# Designing an antibody Fv against a DUF2283 domain-containing protein

The target sequence: MEISYDKDADALYIEFRKGTFARNKKLDDHTIFDLDSDGNLLGIELLNVSRRIPRDSISKVSVRNISLVTEN

The starting heavy chain (HC) and light chain (LC), each numbered sequentially: VH: QVQLQESGPGLVAPSQSLSITCTVSGFSLTYYEVNWVRQPPGKGLEWLGMITDNGDTHYNSALKSRLSISKDNSKSQVFLKMNSLHTDDTARYYCARGRFMSRAYWGQGTTLTVSS VL: DIVLTQSPASLSASVGETVTITCRASGNIDDFLAWYQQKQGKSPQLLVYYGSNLADGVPSRFSGSGSGTQYSLKINSLQPDDFGSYYCQHLYEVPFTFGGGTKLEIK

Structure prediction before any mutation:
Amino acid sequence: MEISYDKDADALYIEFRKGTFARNKKLDDHTIFDLDSDGNLLGIELLNVSRRIPRDSISKVSVRNISLVTEN
Amino acid sequence: QVQLQESGPGLVAPSQSLSITCTVSGFSLTYYEVNWVRQPPGKGLEWLGMITDNGDTHYNSALKSRLSISKDNSKSQVFLKMNSLHTDDTARYYCARGRFMSRAYWGQGTTLTVSS
Amino acid sequence: DIVLTQSPASLSASVGETVTITCRASGNIDDFLAWYQQKQGKSPQLLVYYGSNLADGVPSRFSGSGSGTQYSLKINSLQPDDFGSYYCQHLYEVPFTFGGGTKLEIK
């Protein structure tokens, strides 16, 4: 999973997987889903980020409650 | 500073192939998509295709059999190839950067004339 | 493929007038529409993207509106610099087709 912020567009992209883009889906005026031809979610585009998300939250990421597979 | 510049042969005979290069600066091809658009003299804009940041390509449905888009990320270059040229392919060819529903940066375009 | 039909194809207007250009899609494009201005001999310039967002440096006398299959570009108080051609483009799904264009001429 890759997260990127574009200062010029004031937009943040969350990429969940690589895949072949087919279409966009609007959630609201500032949230867009990128989908493949089967409707699988490739990523999320967040617009107008600086006015909706605190700057500390953009620069800091915490991942919790994830099950990890450990080889023994 | 974001810049795109198209370069091509200018004049090509019918049935030959076209190769146009879009050279970019001020941004990475690994993060932005590049779109190709053409405009015949006195006519409207026609979307030809695009190459995404991860290298996937999409084409105009009517031209798909004759088009190929590729890129070289390390050279900051995107290539448009078109086979089996017709006089109807005479147009100005543009490349444009896209991301986040925005196509704000365009090259100046390069003119292709297809004539005997 | 989604087809965009622009109307009118050409329009004559005077400085200071307000004009509206329409773009109709053959299917729902869910506000994924952009508007471009192109002056004679120049590259297209982005005016409006993703519904009603103005591109950087675009005067507020330009506005985009619409939903579903019906979209409009409105230009209030026309200035001499506004004469030229206007195109819509959808970005809903590939291929990202353009409308046929609208030529705006001084009356």
């Amino acid at each position: 999973m890759e997260i990127s912020y574009d200062k010029d567009a004031d937009a943040l992209y969350i990429e969940f997987r690589k895949g072949t883009f087919a279409r966009n889906k609007k959630l609201d005026d500032h949230t867009i889903f990128d989908l493949d031809s089967d409707g699988n979610l490739l990523g999320i585009e967040l617009l107008n980020v600086s006015r909706r998300i605190p700057r500390d939250s953009i620069s800091k990421v915490s991942v919790r409650n994830i099950s990890l597979v450990t080889e023994n | 500073q974001v810049q795109l510049q198209e370069s091509g042969p200018g004049l090509v005979a019918p049935s030959q192939s076209l190769s146009i290069t879009c050279t970019v600066s001020g941004f990475s091809l690994t993060y932005y998509e590049v779109n190709w658009v053409r405009q015949p003299p006195g006519k409207g804009l026609e979307w030809l295709g695009m190459i995404t940041d991860n290298g996937d390509t999409h084409y105009n449905s009517a031209l798909k059999s004759r088009l190929s888009i590729s890129k070289d990320n390390s050279k900051s270059q995107v290539f448009l190839k078109m086979n089996s040229l017709h006089t109807d392919d005479t147009a100005r060819y543009y490349c444009a950067r896209g991301r986040f529903m925005s196509r704000a940066y365009w090259g100046q375009g390069t003119t292709l004339t297809v004539s005997s | 493929d989604i087809v965009l039909t622009q109307s009118p194809a050409s329009l004559s207007a005077s400085v200071g007038e307000t004009v509206t250009i329409t773009c109709r899609a053959s299917g729902n494009i869910d506000d994924f529409l952009a508007w471009y201005q192109q002056k004679q001999g120049k590259s297209p310039q982005l005016l409006v993207y993703y519904g009603s967002n103005l591109a950087d440096g675009v005067p507020s006398r330009f506005s985009g509106s619409g939903s579903g299959t019906q979209y409009s570009l409105k230009i209030n108080s026309l200035q001499p610099d506004d004469f030229g051609s206007y195109y819509c483009q959808h970005l809903y799904e590939v291929p990202f087709t353009f409308g046929g264009g609208t030529k705006l001429e001084i009356k």

The site lay mostly on the target's strands, where nonpolar A11, L12, Y13, F21, I32 and L47 mixed with acidic D6 and E45 and a polar stretch from R23 to K26. Residues labelled HC or LC belong to the antibody, and unlabelled ones to the target. All structures and binding effects here were computed, and none was measured.

## HC F100N

HC F100N was predicted to weaken binding. In CDR-H3, the phenylalanine had rested against D6, A11, L12, Y13, E45 and L47, whereas the asparagine design could not be placed reliably. A small polar amide was probably a poor cover for this broad, partly nonpolar patch.

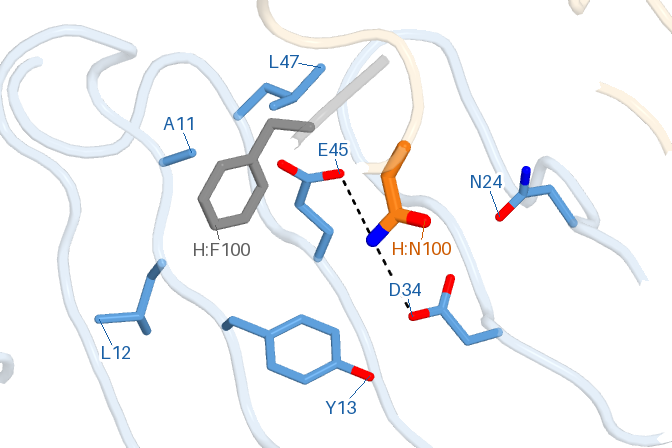
HC F100N near target A11, Y13 and L47, with the old side chain gray, the new one orange and target residues blue. These views use one predicted model apiece and draw its polar contacts as dashes; only those that persist from model to model count as bonds in the text.

## LC Y92T

Predicted binding was unchanged by LC Y92T. This CDR-L3 position hydrogen-bonded to N24 backbone to backbone, which threonine did just as tyrosine had. The starting design stayed in place.

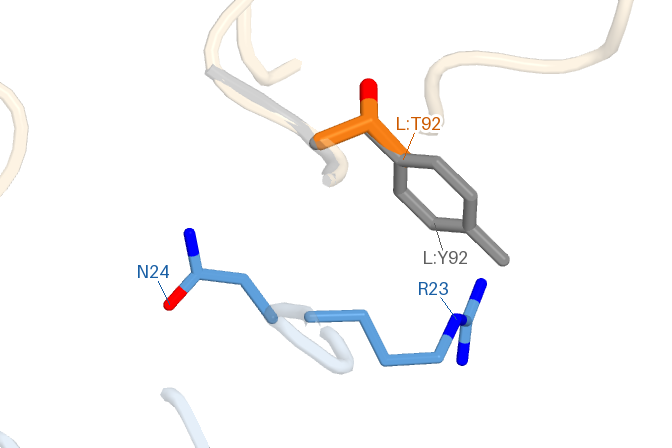
LC Y92T beside target R23 and N24.

## HC Y31K and HC F100I

Together, HC Y31K and HC F100I underperformed in silico. HC Y31, in CDR-H1, had no stable contact to lose, while HC F100 had many. Branched isoleucine may have been unable to replace the flat ring, but the new pose was uncertain and the mutations were not separated.

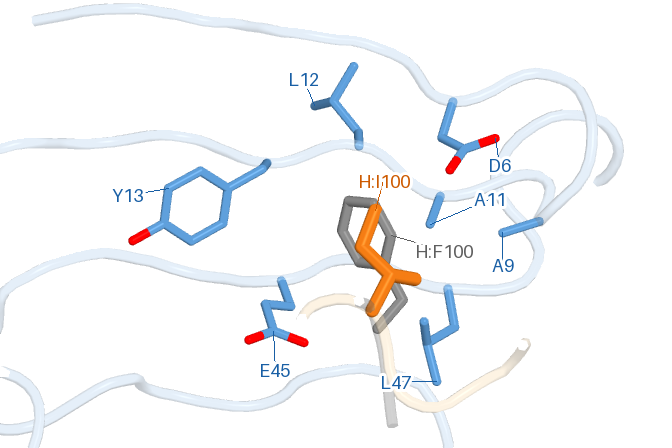
HC F100I with target D6, A11, Y13 and L47.

## HC F100I and LC Y50K

Pairing HC F100I with LC Y50K made the design far less likely to bind, by the model. LC Y50, in CDR-L2, had lain against K26, D29, I32 and L47 and hydrogen-bonded to the D28 backbone. No dependable pose emerged, but removing two well-packed rings plausibly explained the large drop.

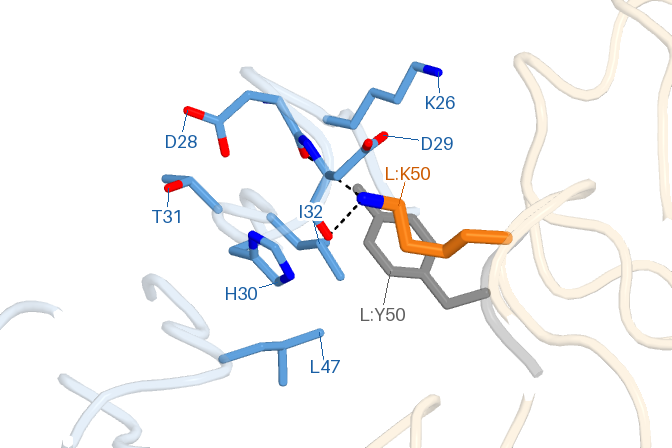
LC Y50K among target K26, D29, I32 and L47.

## LC F32L

LC F32L was expected to enhance affinity, and gave the best design so far. In CDR-L1, phenylalanine had touched N24, K25, K26 and I32; leucine kept N24 and K26. HC S102 gained a hydrogen bond to the A9 backbone, HC R103 reached D8, and LC Y50 traded its D28 bond and K26 packing for a backbone bond to K26. HC M101 left N24. The smaller side chain may have let the surrounding loops settle better.

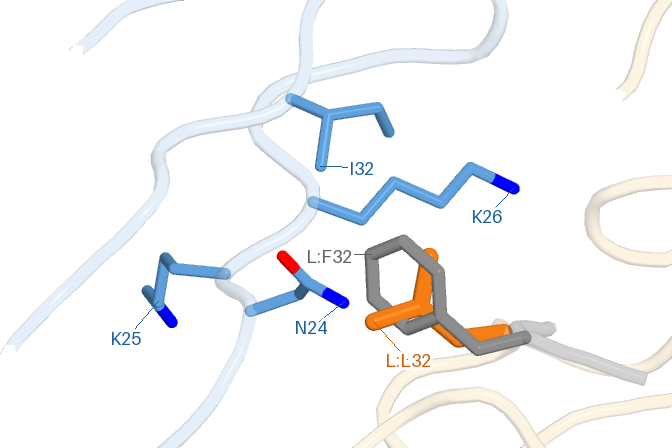
LC F32L against target N24, K25, K26 and I32.

## HC R103K

HC R103K made little difference to predicted binding and was not kept. Lysine still lay against D8 and A9 but lacked arginine's hydrogen bond to the D8 backbone, suggesting that this CDR-H3 bond was dispensable.

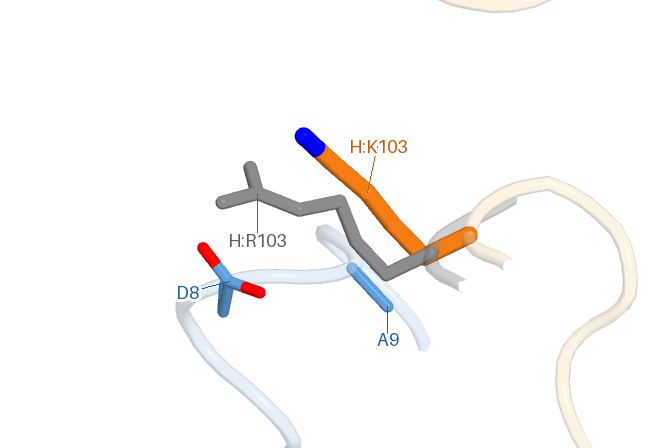
HC R103K next to target D8 and A9.

## HC Y31F and LC S52A

The design with HC Y31F and LC S52A matched the best design so far in silico and was set aside. Losing the tyrosine hydroxyl removed a hydrogen bond that HC Y31 had by then formed with E2, and alanine gave up serine's faint contact with D29. Neither seemed important.

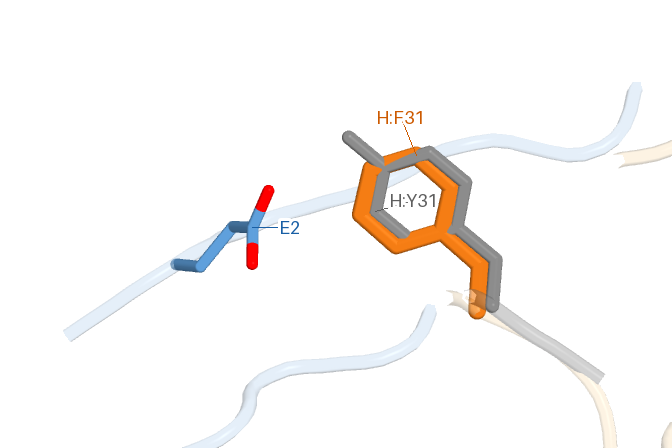
HC Y31F near target E2.

## LC S52H

LC S52H left expected affinity about the same and was not adopted. Histidine hydrogen-bonded to D29, which the CDR-L2 serine had only grazed. An added hydrogen bond to a loop may do little more than replace one to water.

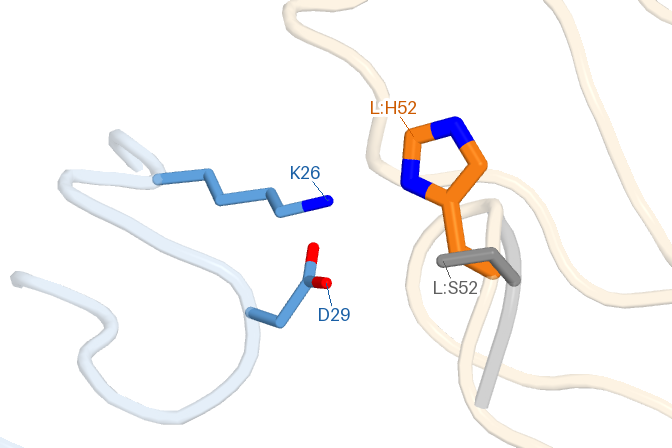
LC S52H with target K26 and D29.

## LC D30T and LC L32F

Predicted binding was reduced by LC D30T with LC L32F. Threonine lost the CDR-L1 aspartate's hydrogen bond to the K26 backbone. Phenylalanine regained its wider contacts, but the bonds from HC S102 to A9 and LC Y50 to K26 disappeared. That fitted the earlier preference for leucine, though either mutation could have contributed.

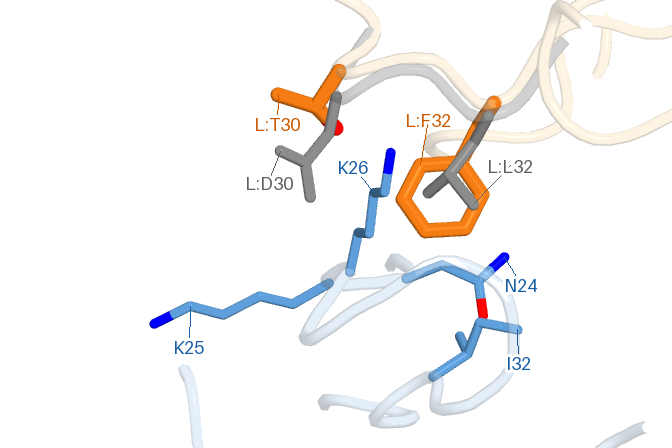
LC L32F and LC D30T beside target N24, K25, K26 and I32.

## HC R99I

HC R99I underperformed in silico. The long CDR-H3 arginine had leaned on Y13, while isoleucine made no lasting contact. HC M101 gained A11 and L12, but HC F100 lost D6 and A9, and HC M50 lost F21. Arginine may have helped position the loop.

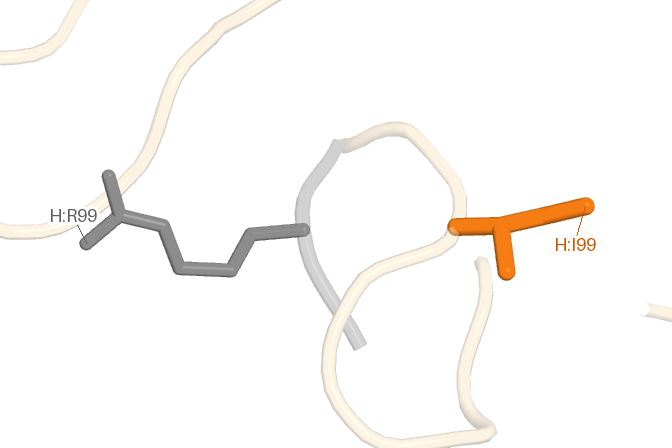
HC R99I, with the old binder laid onto the new pose and no target residue close enough to draw.

## HC D56N and LC S52R

HC D56N with LC S52R was predicted to strengthen binding, and both were carried forward. In CDR-H2, a hydrogen bond to T20 gave way to one with the G19 backbone. Arginine lay along D29 and formed a salt bridge, despite the nearby positive K26. Charge pairing might have offered what histidine's hydrogen bond had not, but neither mutation was tested alone.

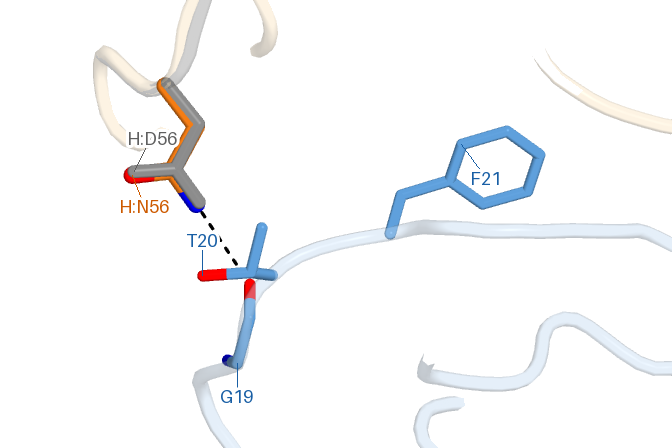
HC D56N near target G19, T20 and F21.

## HC S102E and LC Y92P

Combining HC S102E with LC Y92P was expected to reduce affinity sharply. Glutamate lost serine's bond to the A9 backbone and put negative charge in a loop facing D6 and D8. Proline kept the N24 bond, but LC D30 swapped its K26 bond for a salt bridge with R23, and packing on F21 and I32 thinned. Repulsion, a distorted CDR-L3, or both could have been responsible.

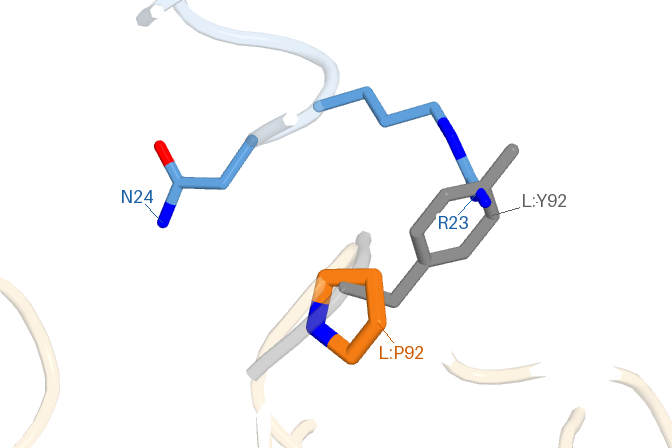
LC Y92P beside target R23 and N24.

## LC Y92T

On this newer background, LC Y92T again left predicted binding unchanged and was dropped. The N24 backbone bond survived, although bonds from LC D30 to K26 and LC V94 to A22 did not. The tyrosine ring appeared to add little.

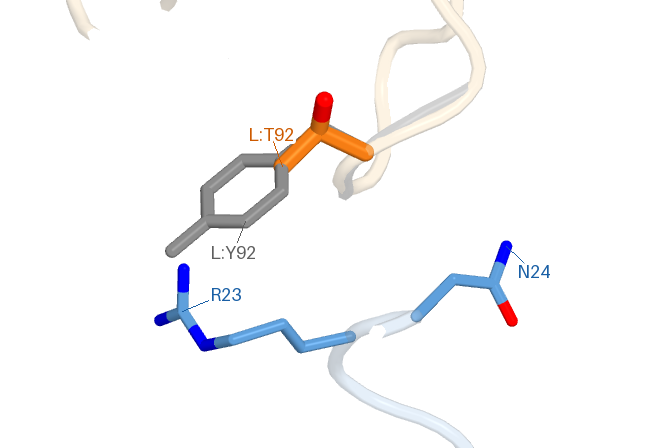
LC Y92T with target R23 and N24.

## HC F100Y and LC D30N

HC F100Y with LC D30N outperformed the best design so far in silico and replaced it. Tyrosine held D6, A9, A11 and Y13, left L12, and reached E45 and L47, which phenylalanine had by then stopped touching. Asparagine kept the K26 backbone bond and also packed against that residue, while HC N56 lost its G19 bond. Closer packing at either position could have helped.

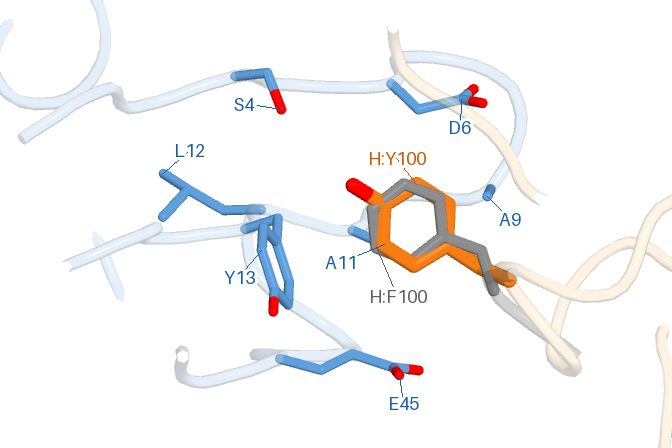
HC F100Y among target D6, A9, A11, Y13 and E45.

## LC N30H and LC V94I

With LC N30H and LC V94I, the design was less likely to bind, by the model. Histidine only brushed K26, and LC L32 lost I32. In CDR-L3, isoleucine preserved valine's F21 packing and A22 backbone bond, making histidine the likelier, though unproven, cause.

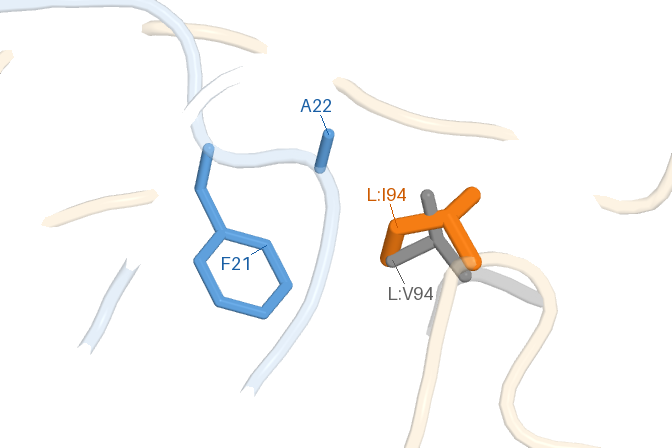
LC V94I against target F21 and A22.

## LC N30D

Reverting with LC N30D alone was predicted to weaken binding. Aspartate kept the K26 backbone bond but not the packing. Although LC D31 gained a salt bridge with K26, HC S102 lost its A9 bond and packing on I32 and D29 diminished. This supported a real contribution from asparagine within the model, perhaps because a neutral amide sits against the target more easily than a strongly hydrated carboxylate.

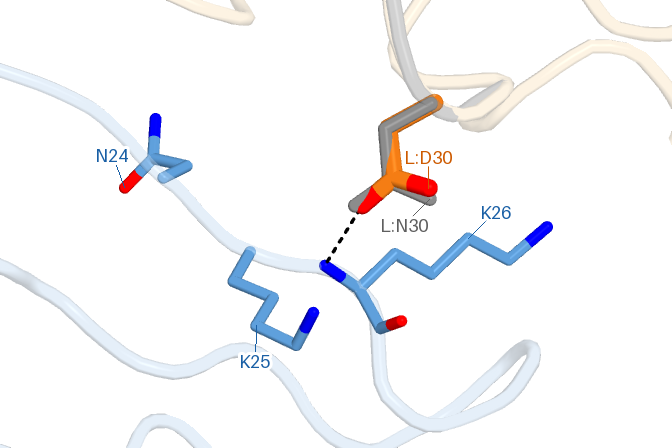
LC N30D near target N24, K25 and K26.

## HC Y31F and LC N30D

HC Y31F with LC N30D also reduced predicted binding, and neither was kept. Both rings at HC 31 merely grazed E2, while aspartate again gave up packing on K26. The resemblance to the previous design pointed to LC N30D.

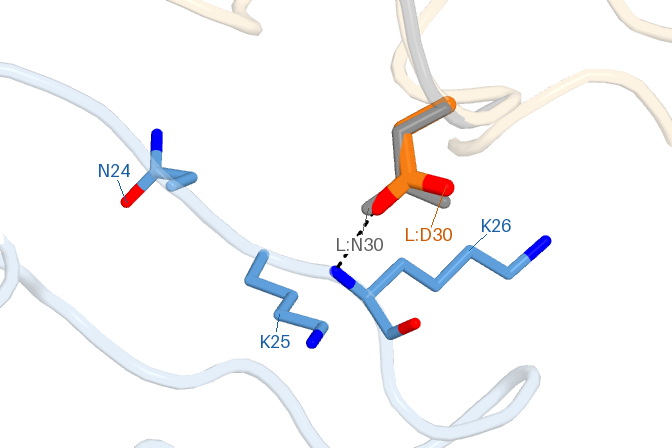
LC N30D with target N24, K25 and K26.

## The final design

The best design overall carried HC D56N, HC F100Y, LC D30N, LC F32L and LC S52R. Its predicted binding was far better than the starting design's, with moderate confidence in the modelled interface.

Its sequences: VH: QVQLQESGPGLVAPSQSLSITCTVSGFSLTYYEVNWVRQPPGKGLEWLGMITDNGNTHYNSALKSRLSISKDNSKSQVFLKMNSLHTDDTARYYCARGRYMSRAYWGQGTTLTVSS VL: DIVLTQSPASLSASVGETVTITCRASGNINDLLAWYQQKQGKSPQLLVYYGRNLADGVPSRFSGSGSGTQYSLKINSLQPDDFGSYYCQHLYEVPFTFGGGTKLEIK

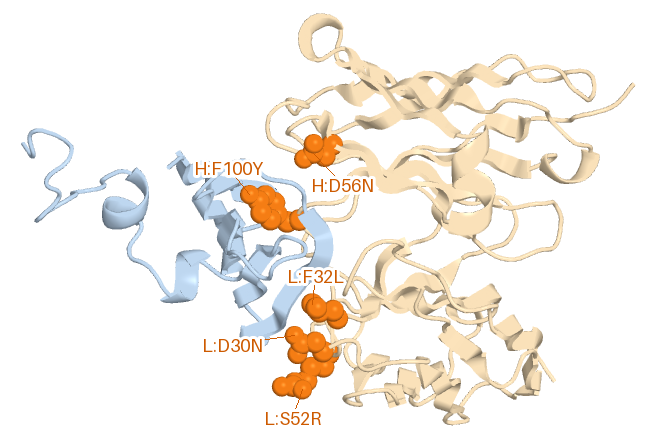
The final complex, with the target pale blue, the binder pale orange and side chains that differ from the start as orange spheres.

## What this target wants from a binder

The predictions favored an aromatic ring at HC 100 over A11 and Y13, with arginine at HC 99 beside it. Along N24 to K26, they favored leucine over phenylalanine at LC 32 and neutral asparagine at LC 30. LC Y50 covered I32 and L47, while HC M50, LC V94 and LC F96 surrounded F21. Backbone bonds from CDR-L3 to A22 and N24 completed that edge, with LC 92 accepting threonine.

Arginine at LC 52, facing D29, and asparagine at HC 56 were favored as a pair. The predictions argued against non-aromatic residues at HC 100, isoleucine at HC 99 and aspartate at LC 30. Lysine at LC 50, glutamate at HC 102 and proline at LC 92 also looked risky, though each appeared only alongside another mutation.